Mutating an antibody Fv against a protease inhibitor I9 family protein

The target is a protease inhibitor I9 family protein from a Chloroflexota bacterium.

Target sequence: MEILDELRVRLEKNPSATVNLIVRTQDDPRNHAAHLESRGITIRHTYSLISGIAIQAAASDALALAREPWVISMEEDKVVHTL

Starting Fv, numbered sequentially along each chain: VH: DVQLQESGPSLVKPSQTLSLTCSVTGDSISMQLLSWIRKFPGNRLEYMGFVFLESFTGYNPSLKSRISITRDTSKNQYYLDLNSVTTEDTATYYCANNDMDYWGQGTLVTVSA VL: DIVLTQSPATLSVTPGNSVSLSCRASQSVSDNFHWYQQKSHESPRLLIKYISELESGIPSRFSGSGSGTDFTLSINSVETEDFGMYFCQQISPSLATFGGGTKLEIK

Modelled complex:
């Protein structure tokens, strides 16, 4: 499972913070919908081309998710907004 | 409904850069995975690459040194740049989103001296 | 490099009959394998995801099967609207690969 050290530290420091993440999966990301929903994790989108799921979660839930065998990587979903 | 439309030159000279725009209407591109695909004469399809979010890209290794895919969410557009073209780059170019749910109509680009 | 070989290149069929289209991979591929249809003067559209799952709005006469290196698209009782090109696709990390296509035409 791949995660940047900077992101991991931020999640550990702020466990109740809401974060938007892209999770890459070993297989069809839709197979994990029930697992994610059981943890109260919001699924924003699934992508077959990159085998990925856009989620919104508490940082503590994201850290727990990183231990799942089907998770390949986690990256922060940073949307650039113009003001 | 989401619609995609390719635009750009229909004729490019060898050694130049082919530059295309995909304009998207009906939804924001901010969370979309945005791909370019081309169809050669003879009906062969080639996946060229994608851009996703701020800087997550993936390119076909056969094009990696020549291709760049970028986006501008404020214009709801994304772009293909293909450097150093040859006549073998003559194809119909398609933009497509997400799991290739919606495709543009395609634009024929001919590379000729 | 993964090569997807589709056979036959052209398949002629009388409407009402059933057909199967073959896609063979040069090496084993994952279940991240999909089928597209392209009718004349149209853009490609997704038919089947993950080997066997019909995309929303696709008729149930279409089905997919296979694993490893051998994959099949089946059309039960072909209708006139089904004629056109069919492409298989596999996805390995960050790269999609298409097969050479099968043209389904009226006999």

All structures and binding outcomes here come from computational prediction, not measurement.

Step 1. Under heavy-chain Asp99Pro with light-chain Asn32Thr and Ile91Leu, predicted affinity falls below that of the parent sequence, the best design so far. In CDR-H3, Asp99 hydrogen-bonds to both the side chain and backbone of target loop residue Ser48. Proline can do neither and rests against target Leu49 instead. Light-chain Thr32 gains contact with Ser48, while Leu91 loses it. The missing hydrogen bonds are a plausible cause, though no mutation is tested alone.

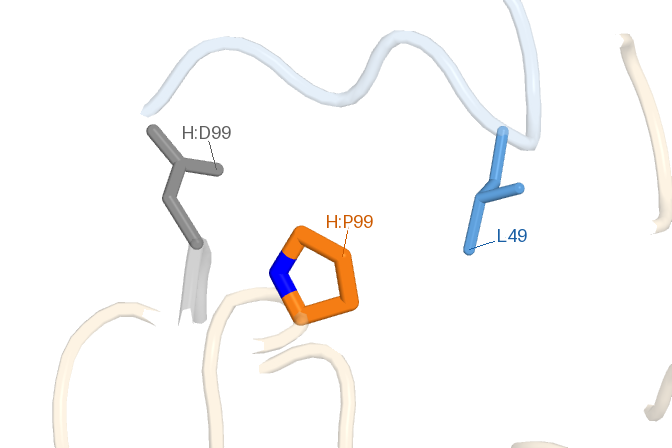
Heavy-chain Asp99Pro near target Leu49, with the old binder laid onto the new pose, the old side chain gray, the new one orange and the target blue. Dashes in these pictures mark polar contacts in a single prediction; some don't hold up in repeat predictions, and the text doesn't count them.

Step 2. The binder is changed by heavy-chain Asp99Val with light-chain Asp31Ser and Tyr50Ser. What follows for predicted binding is severe impairment. Valine cannot reproduce the hydrogen bonds to target Ser48, and Ser50 is much shorter than the CDR-L2 tyrosine that leans on target Arg30. Light-chain Asp31 has no stable contact to lose. The variant cannot be placed reliably, so these explanations rest on the old contacts.

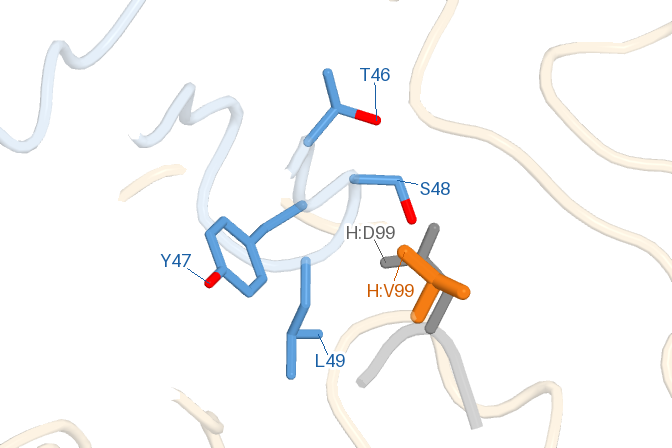
Heavy-chain Asp99Val, laid onto the earlier pose, beside target Thr46, Tyr47, Ser48 and Leu49.

Step 3. Predicted affinity after heavy-chain Phe52Ala stands below that of the parent sequence. This CDR-H2 ring lies against target Ile22, Tyr47 and Ile50, a hydrophobic patch that a methyl group is probably too small to cover. The variant's position on the target becomes uncertain.

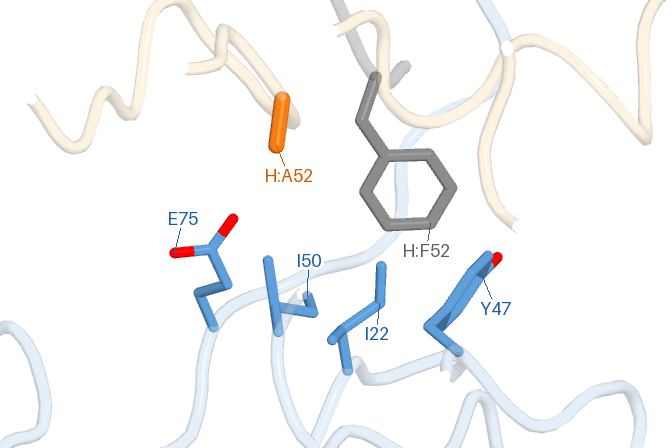
Heavy-chain Phe52Ala with target Ile22, Tyr47, Ile50 and Glu75.

Step 4. With heavy-chain Ser35Arg and Asp99Arg and light-chain Ile91Gln, computed binding strength seems far lower than for the parent sequence. The original side chains all border target Ser48 or Leu49. Two bulky cations and a polar amide may crowd this loop and deprive the leucine of nonpolar surroundings, but no dependable pose emerges to confirm it.

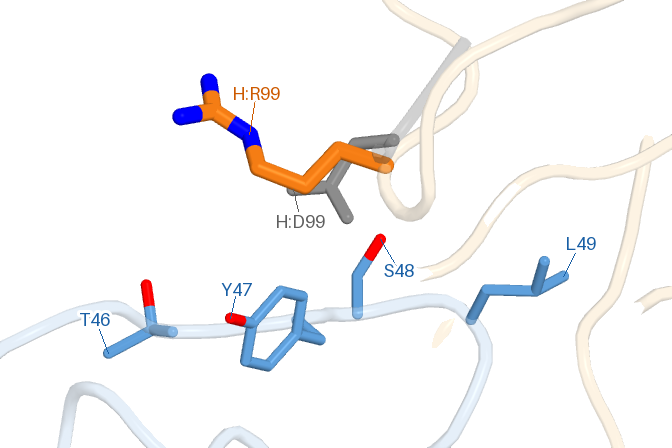
Heavy-chain Asp99Arg, laid onto the earlier pose, near target Thr46 through Leu49.

Step 5. Per the model, binding after heavy-chain Phe56Tyr moves neither up nor down appreciably. The CDR-H2 ring still meets target Arg24 and Ile50, and the added hydroxyl forms a hydrogen bond to Arg24. That bond may merely replace one with water. The parent sequence keeps phenylalanine.

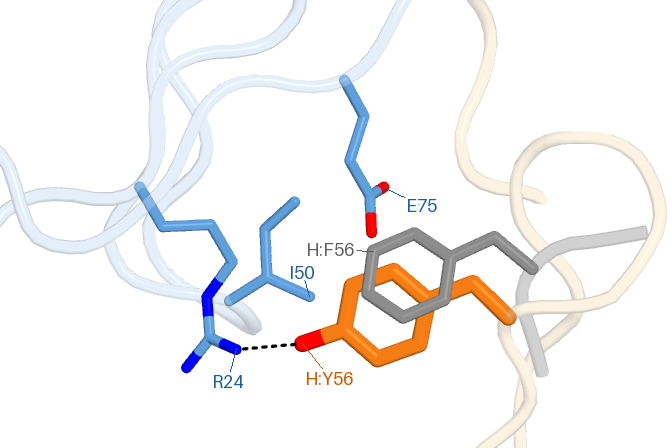
Heavy-chain Phe56Tyr with target Arg24, Ile50 and Glu75.

Step 6. When light-chain Tyr50Leu is introduced into the parent sequence, predicted binding is left essentially unchanged. Leucine lies against Arg30, in a target helix, as tyrosine does, suggesting that this contact does not need an aromatic ring. The mutation is not retained.

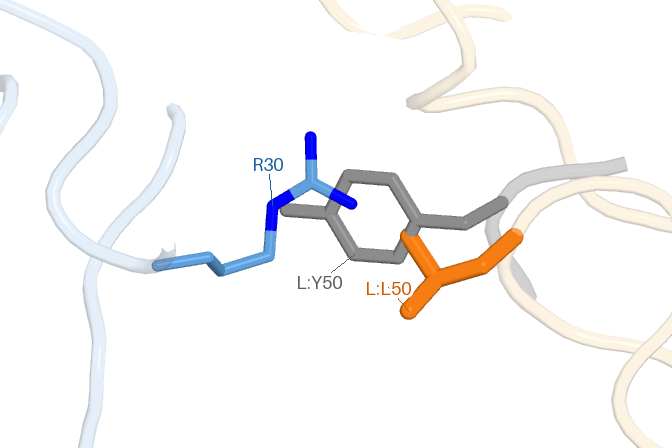
Light-chain Tyr50Leu beside target Arg30, with the old binder laid onto the new pose.

Step 7. Under heavy-chain Glu54Leu, Asn98Leu and Met100Phe, predicted affinity moves downward. In CDR-H3, Leu98 and Phe100 turn glancing contacts into firmer ones with target Tyr47 and Leu49, respectively, while Leu54 finds no steady partner. However, the pose shifts, costing the hydrogen bonds from heavy-chain Met31 to target Tyr47 and from heavy-chain Asp99 to the target Ser48 backbone. The added bulk may displace more than it contributes.

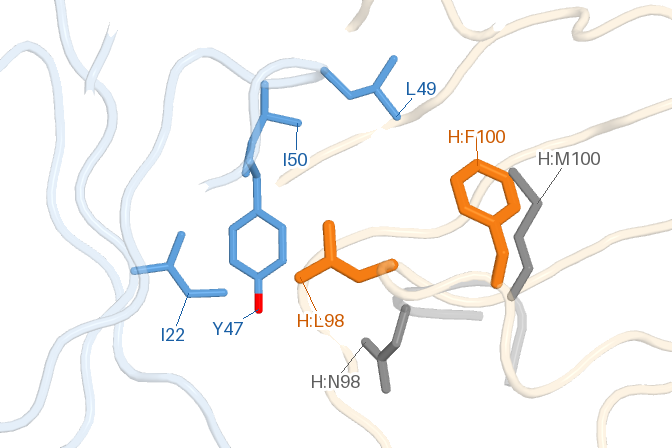
Heavy-chain Asn98Leu and Met100Phe near target Ile22, Tyr47, Leu49 and Ile50, with the old binder laid onto the new pose.

Step 8. The binder is changed by heavy-chain Ser30Asn, with no net effect on predicted binding. This CDR-H1 position trades a faint contact with target Val79 for a closer one with Val80. A polar amide probably gains little against valine, and the parent sequence keeps serine.

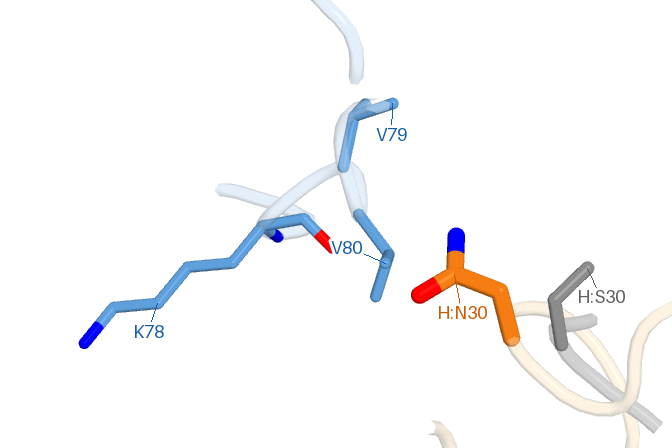
Heavy-chain Ser30Asn with target Lys78, Val79 and Val80.

Step 9. Predicted affinity after heavy-chain Leu33Ile and Asp99Gly with light-chain Glu53Leu stands below that of the parent sequence. In CDR-H1, Ile33 preserves the contacts with target Tyr47, Leu49 and Ile50. Gly99, however, gives up the hydrogen bonds to target Ser48, and light-chain Leu53 forfeits a salt bridge with target Arg30. Either polar loss could explain the decline.

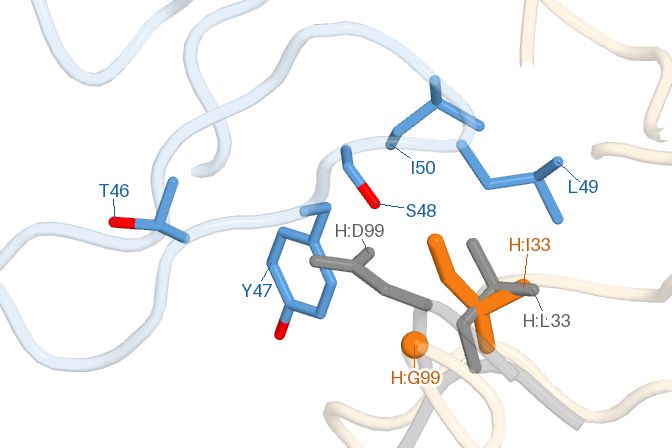
Heavy-chain Leu33Ile and Asp99Gly with target Thr46 through Ile50.

Step 10. With heavy-chain Leu53Arg and light-chain Val29Ile, computed binding strength seems higher than for the parent sequence. Leu53 in CDR-H2 has no stable partner, whereas the longer, positively charged arginine reaches Glu75 on a target strand and forms a salt bridge. Light-chain position 29 has no steady target contact before or after. The bridge is the likelier cause, although it is not tested separately. Both mutations enter the parent sequence.

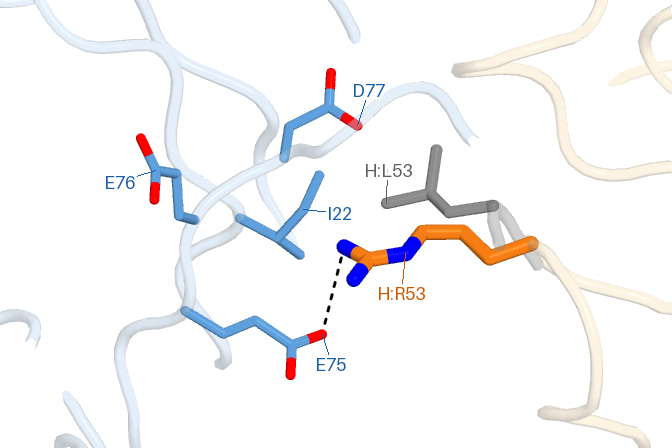
Heavy-chain Leu53Arg with target Ile22, Glu75, Glu76 and Asp77.

Step 11. Per the model, binding after light-chain Ser94Asn stays about level with the parent sequence. This CDR-L3 residue and target Leu49 share a hydrogen bond between their backbones, which survives the side-chain exchange. Nearby, light-chain Tyr50 replaces light-chain Asn32 as a hydrogen-bond partner of target Ser48. The mutation is set aside.

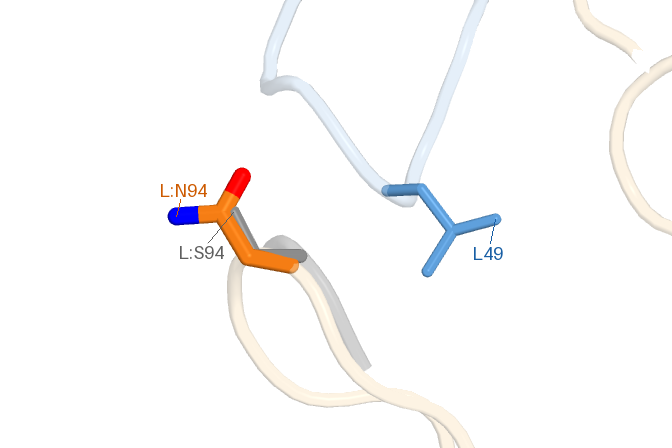
Light-chain Ser94Asn beside target Leu49.

Step 12. When heavy-chain Phe52Ala and Asn98Ile and light-chain Pro93Val are introduced, predicted binding is greatly weakened. Ala52 leaves the hydrophobic patch, and Val93 loses the proline's slight contacts with the target loop. Ile98 meets target Tyr47, Leu49 and Ile50, but the pose shifts and heavy-chain Leu33 parts from Leu49. Step 3 implicates the missing ring, though the other mutations may add to the loss.

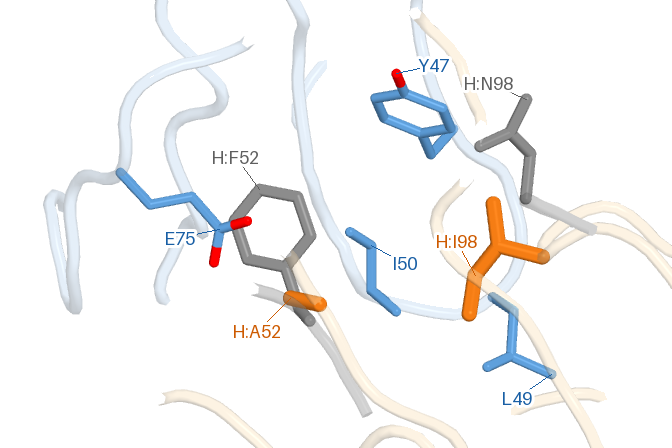
Heavy-chain Asn98Ile and Phe52Ala near target Tyr47, Leu49, Ile50 and Glu75, with the old binder laid onto the new pose.

Step 13. Under heavy-chain Asn98Asp, predicted affinity moves upward. Asparagine only grazes target His45, Tyr47 and Leu49, whereas aspartate hydrogen-bonds to His45 and sits against Tyr47. The pose adjusts, with heavy-chain Gln32 taking over from Met31 at target Tyr47 and Asp77, and heavy-chain Leu33 leaving target Ile50. A compact carboxylate appears to suit the histidine, offering a bond that the nonpolar side chains of steps 7 and 12 cannot. Asp98 joins the parent sequence.

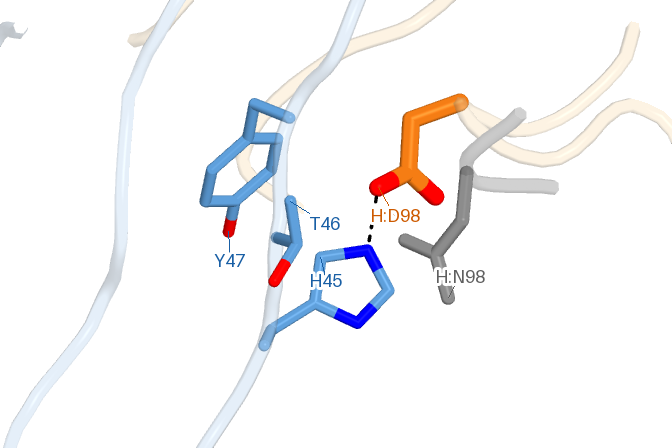
Heavy-chain Asn98Asp with target His45, Thr46 and Tyr47.

Step 14. The binder is changed by heavy-chain Gln32Glu and Gly58Ala with light-chain Ser94Arg. What follows for predicted binding is enhancement. In CDR-H1, Glu32 exchanges a hydrogen bond to target Asp77 for one to His81 and also contacts Tyr47 and Val79. Heavy-chain Asp27 gains hydrogen bonds to target His81 and the Thr82 backbone. Ala58 has no steady target contact, and Arg94 keeps its backbone bond to target Leu49 while placing a like charge near target Arg24. The new hold on the target's C-terminal loop probably explains the gain. All three mutations are carried forward.

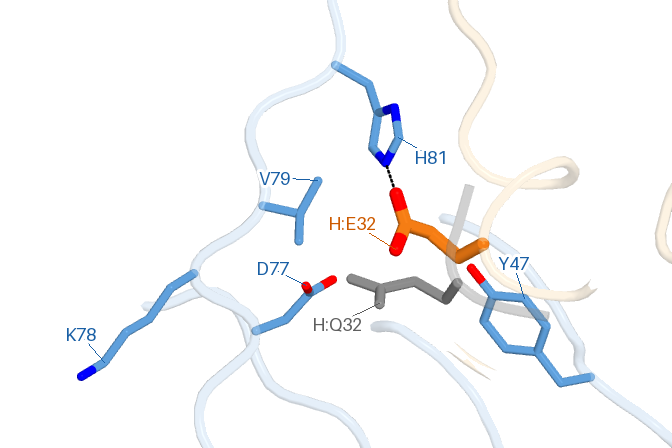
Heavy-chain Gln32Glu with target Tyr47, Asp77, Lys78, Val79 and His81.

Step 15. Predicted affinity after heavy-chain Leu33Val and light-chain Asn32Ala stands far below that of the parent sequence. The shorter Val33 still touches target Tyr47 but no longer reaches Leu49, and Ala32 in CDR-L1 cannot keep the hydrogen bond to target Ser48. Both changes loosen contact with the same loop, and gains elsewhere apparently fail to compensate.

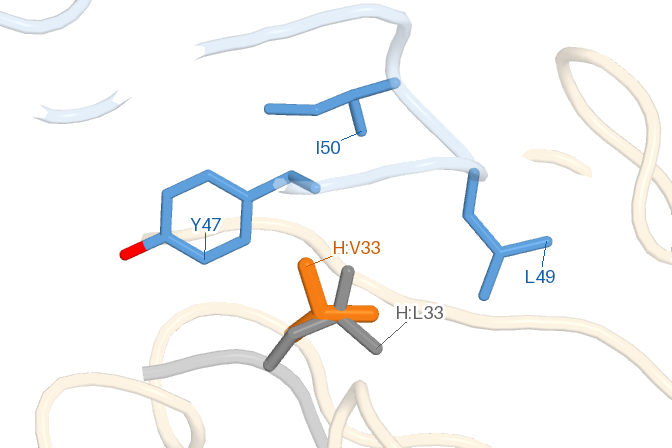
Heavy-chain Leu33Val with target Tyr47, Leu49 and Ile50.

Step 16. With heavy-chain Ser28Tyr and Leu33Arg, computed binding strength seems much lower than for the parent sequence. Ser28 makes a backbone hydrogen bond to target His81, and Leu33 nestles against target Tyr47 and Leu49. A charge in that nonpolar setting is probably costly, and the tyrosine may also crowd its neighbors. No trustworthy pose is available to distinguish these possibilities.

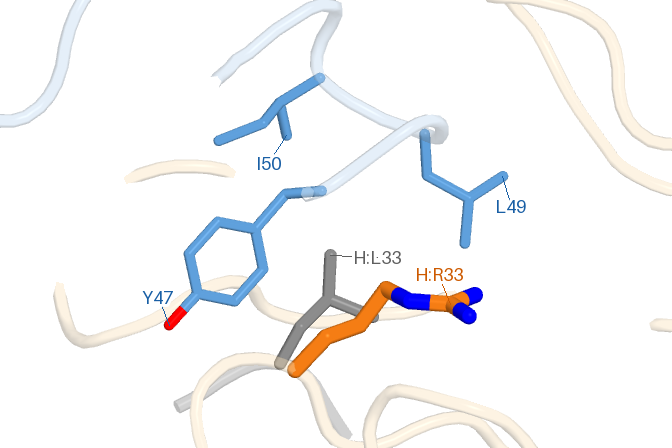
Heavy-chain Leu33Arg, laid onto the earlier pose, near target Tyr47, Leu49 and Ile50.

Step 17. Per the model, binding after heavy-chain Phe52Ile moves sharply downward. Isoleucine retains target Tyr47 but loses Ile22 and Ile50. The pose shifts, and heavy-chain Asp27 releases target His81 and Thr82. Together with step 3, this suggests that hydrophobicity alone is insufficient and that the broad ring helps position the binder.

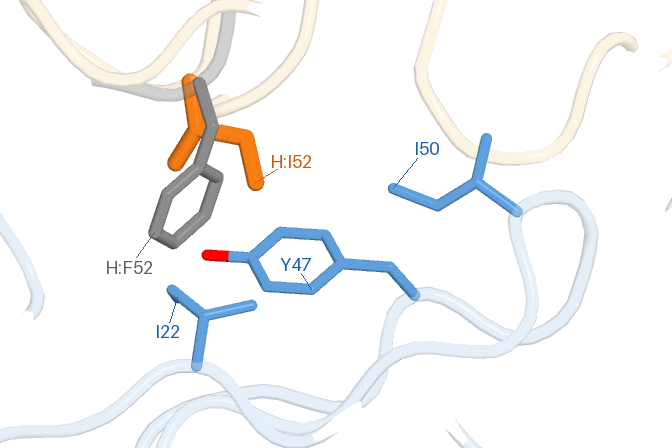
Heavy-chain Phe52Ile near target Ile22, Tyr47 and Ile50, with the old binder laid onto the new pose.

Step 18. When heavy-chain Glu32Gln and light-chain Arg94Ser are introduced, predicted binding is weakened. These mutations reverse two of those in step 14. Gln32 returns to target Asp77, and heavy-chain Asp27 loses target His81 and Thr82, while Ser94 keeps the backbone bond to target Leu49. Heavy-chain Ala58 remains, so it cannot by itself account for the earlier gain. The contacts point to Glu32, although its effect is never separated from that of Arg94.

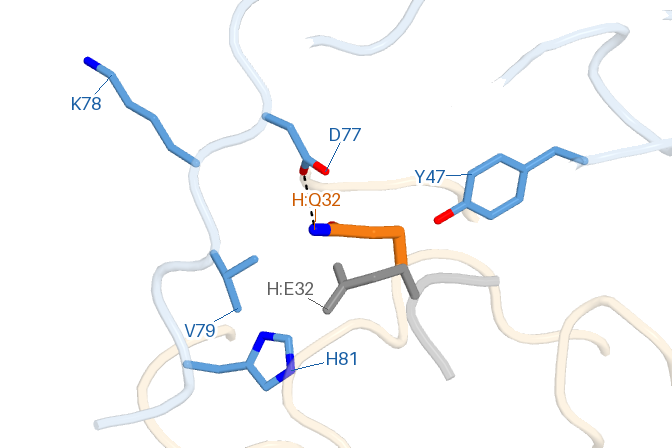
Heavy-chain Glu32Gln with target Tyr47, Asp77, Lys78, Val79 and His81.

The best design is that of step 14, carrying heavy-chain Gln32Glu, Leu53Arg, Gly58Ala and Asn98Asp and light-chain Val29Ile and Ser94Arg. Its interface is modelled with confidence, and it is predicted to bind far better than the starting Fv.

Final sequence: VH: DVQLQESGPSLVKPSQTLSLTCSVTGDSISMELLSWIRKFPGNRLEYMGFVFRESFTAYNPSLKSRISITRDTSKNQYYLDLNSVTTEDTATYYCANDDMDYWGQGTLVTVSA VL: DIVLTQSPATLSVTPGNSVSLSCRASQSISDNFHWYQQKSHESPRLLIKYISELESGIPSRFSGSGSGTDFTLSINSVETEDFGMYFCQQISPRLATFGGGTKLEIK

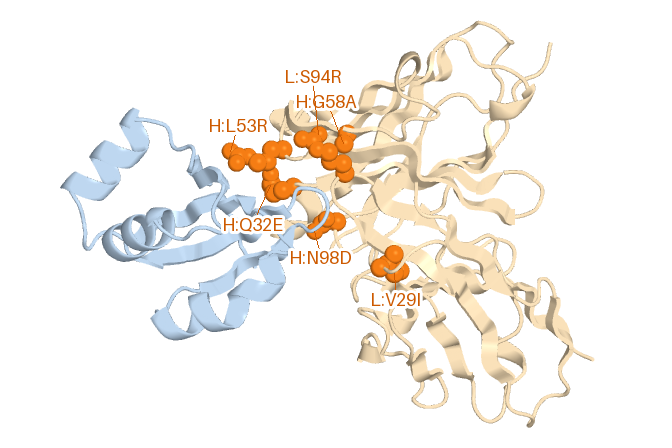
The whole final complex, with the target pale blue, the binder pale orange and side chains that differ from the start shown as orange spheres.

The predictions favor a nonpolar center covering target Ile22, Tyr47, Leu49 and Ile50. Heavy-chain position 52 is best served by phenylalanine, and position 33 by a hydrophobic side chain long enough to reach Leu49. Heavy-chain Phe50 and Phe56 and light-chain Ile91 complete this surface.

Around that center, the predictions favor matched polar partners: aspartate at heavy-chain 98 for target His45 and, with less direct evidence, acidic residues at heavy-chain 27 and 32 for target His81 and arginine at heavy-chain 53 for target Glu75. Light-chain Asn32 supplies a hydrogen bond to target Ser48. Heavy-chain Asp99 is also worth keeping, since every combination replacing it fares worse, although it is not among the main final contacts. Heavy-chain 30 and 56 and light-chain 50 tolerate the single substitutions tried.

The predictions disfavor smaller side chains at heavy-chain 52, along with combinations that shorten or charge heavy-chain 33, add nonpolar bulk at heavy-chain 98, or strip hydrogen-bond partners from target Ser48.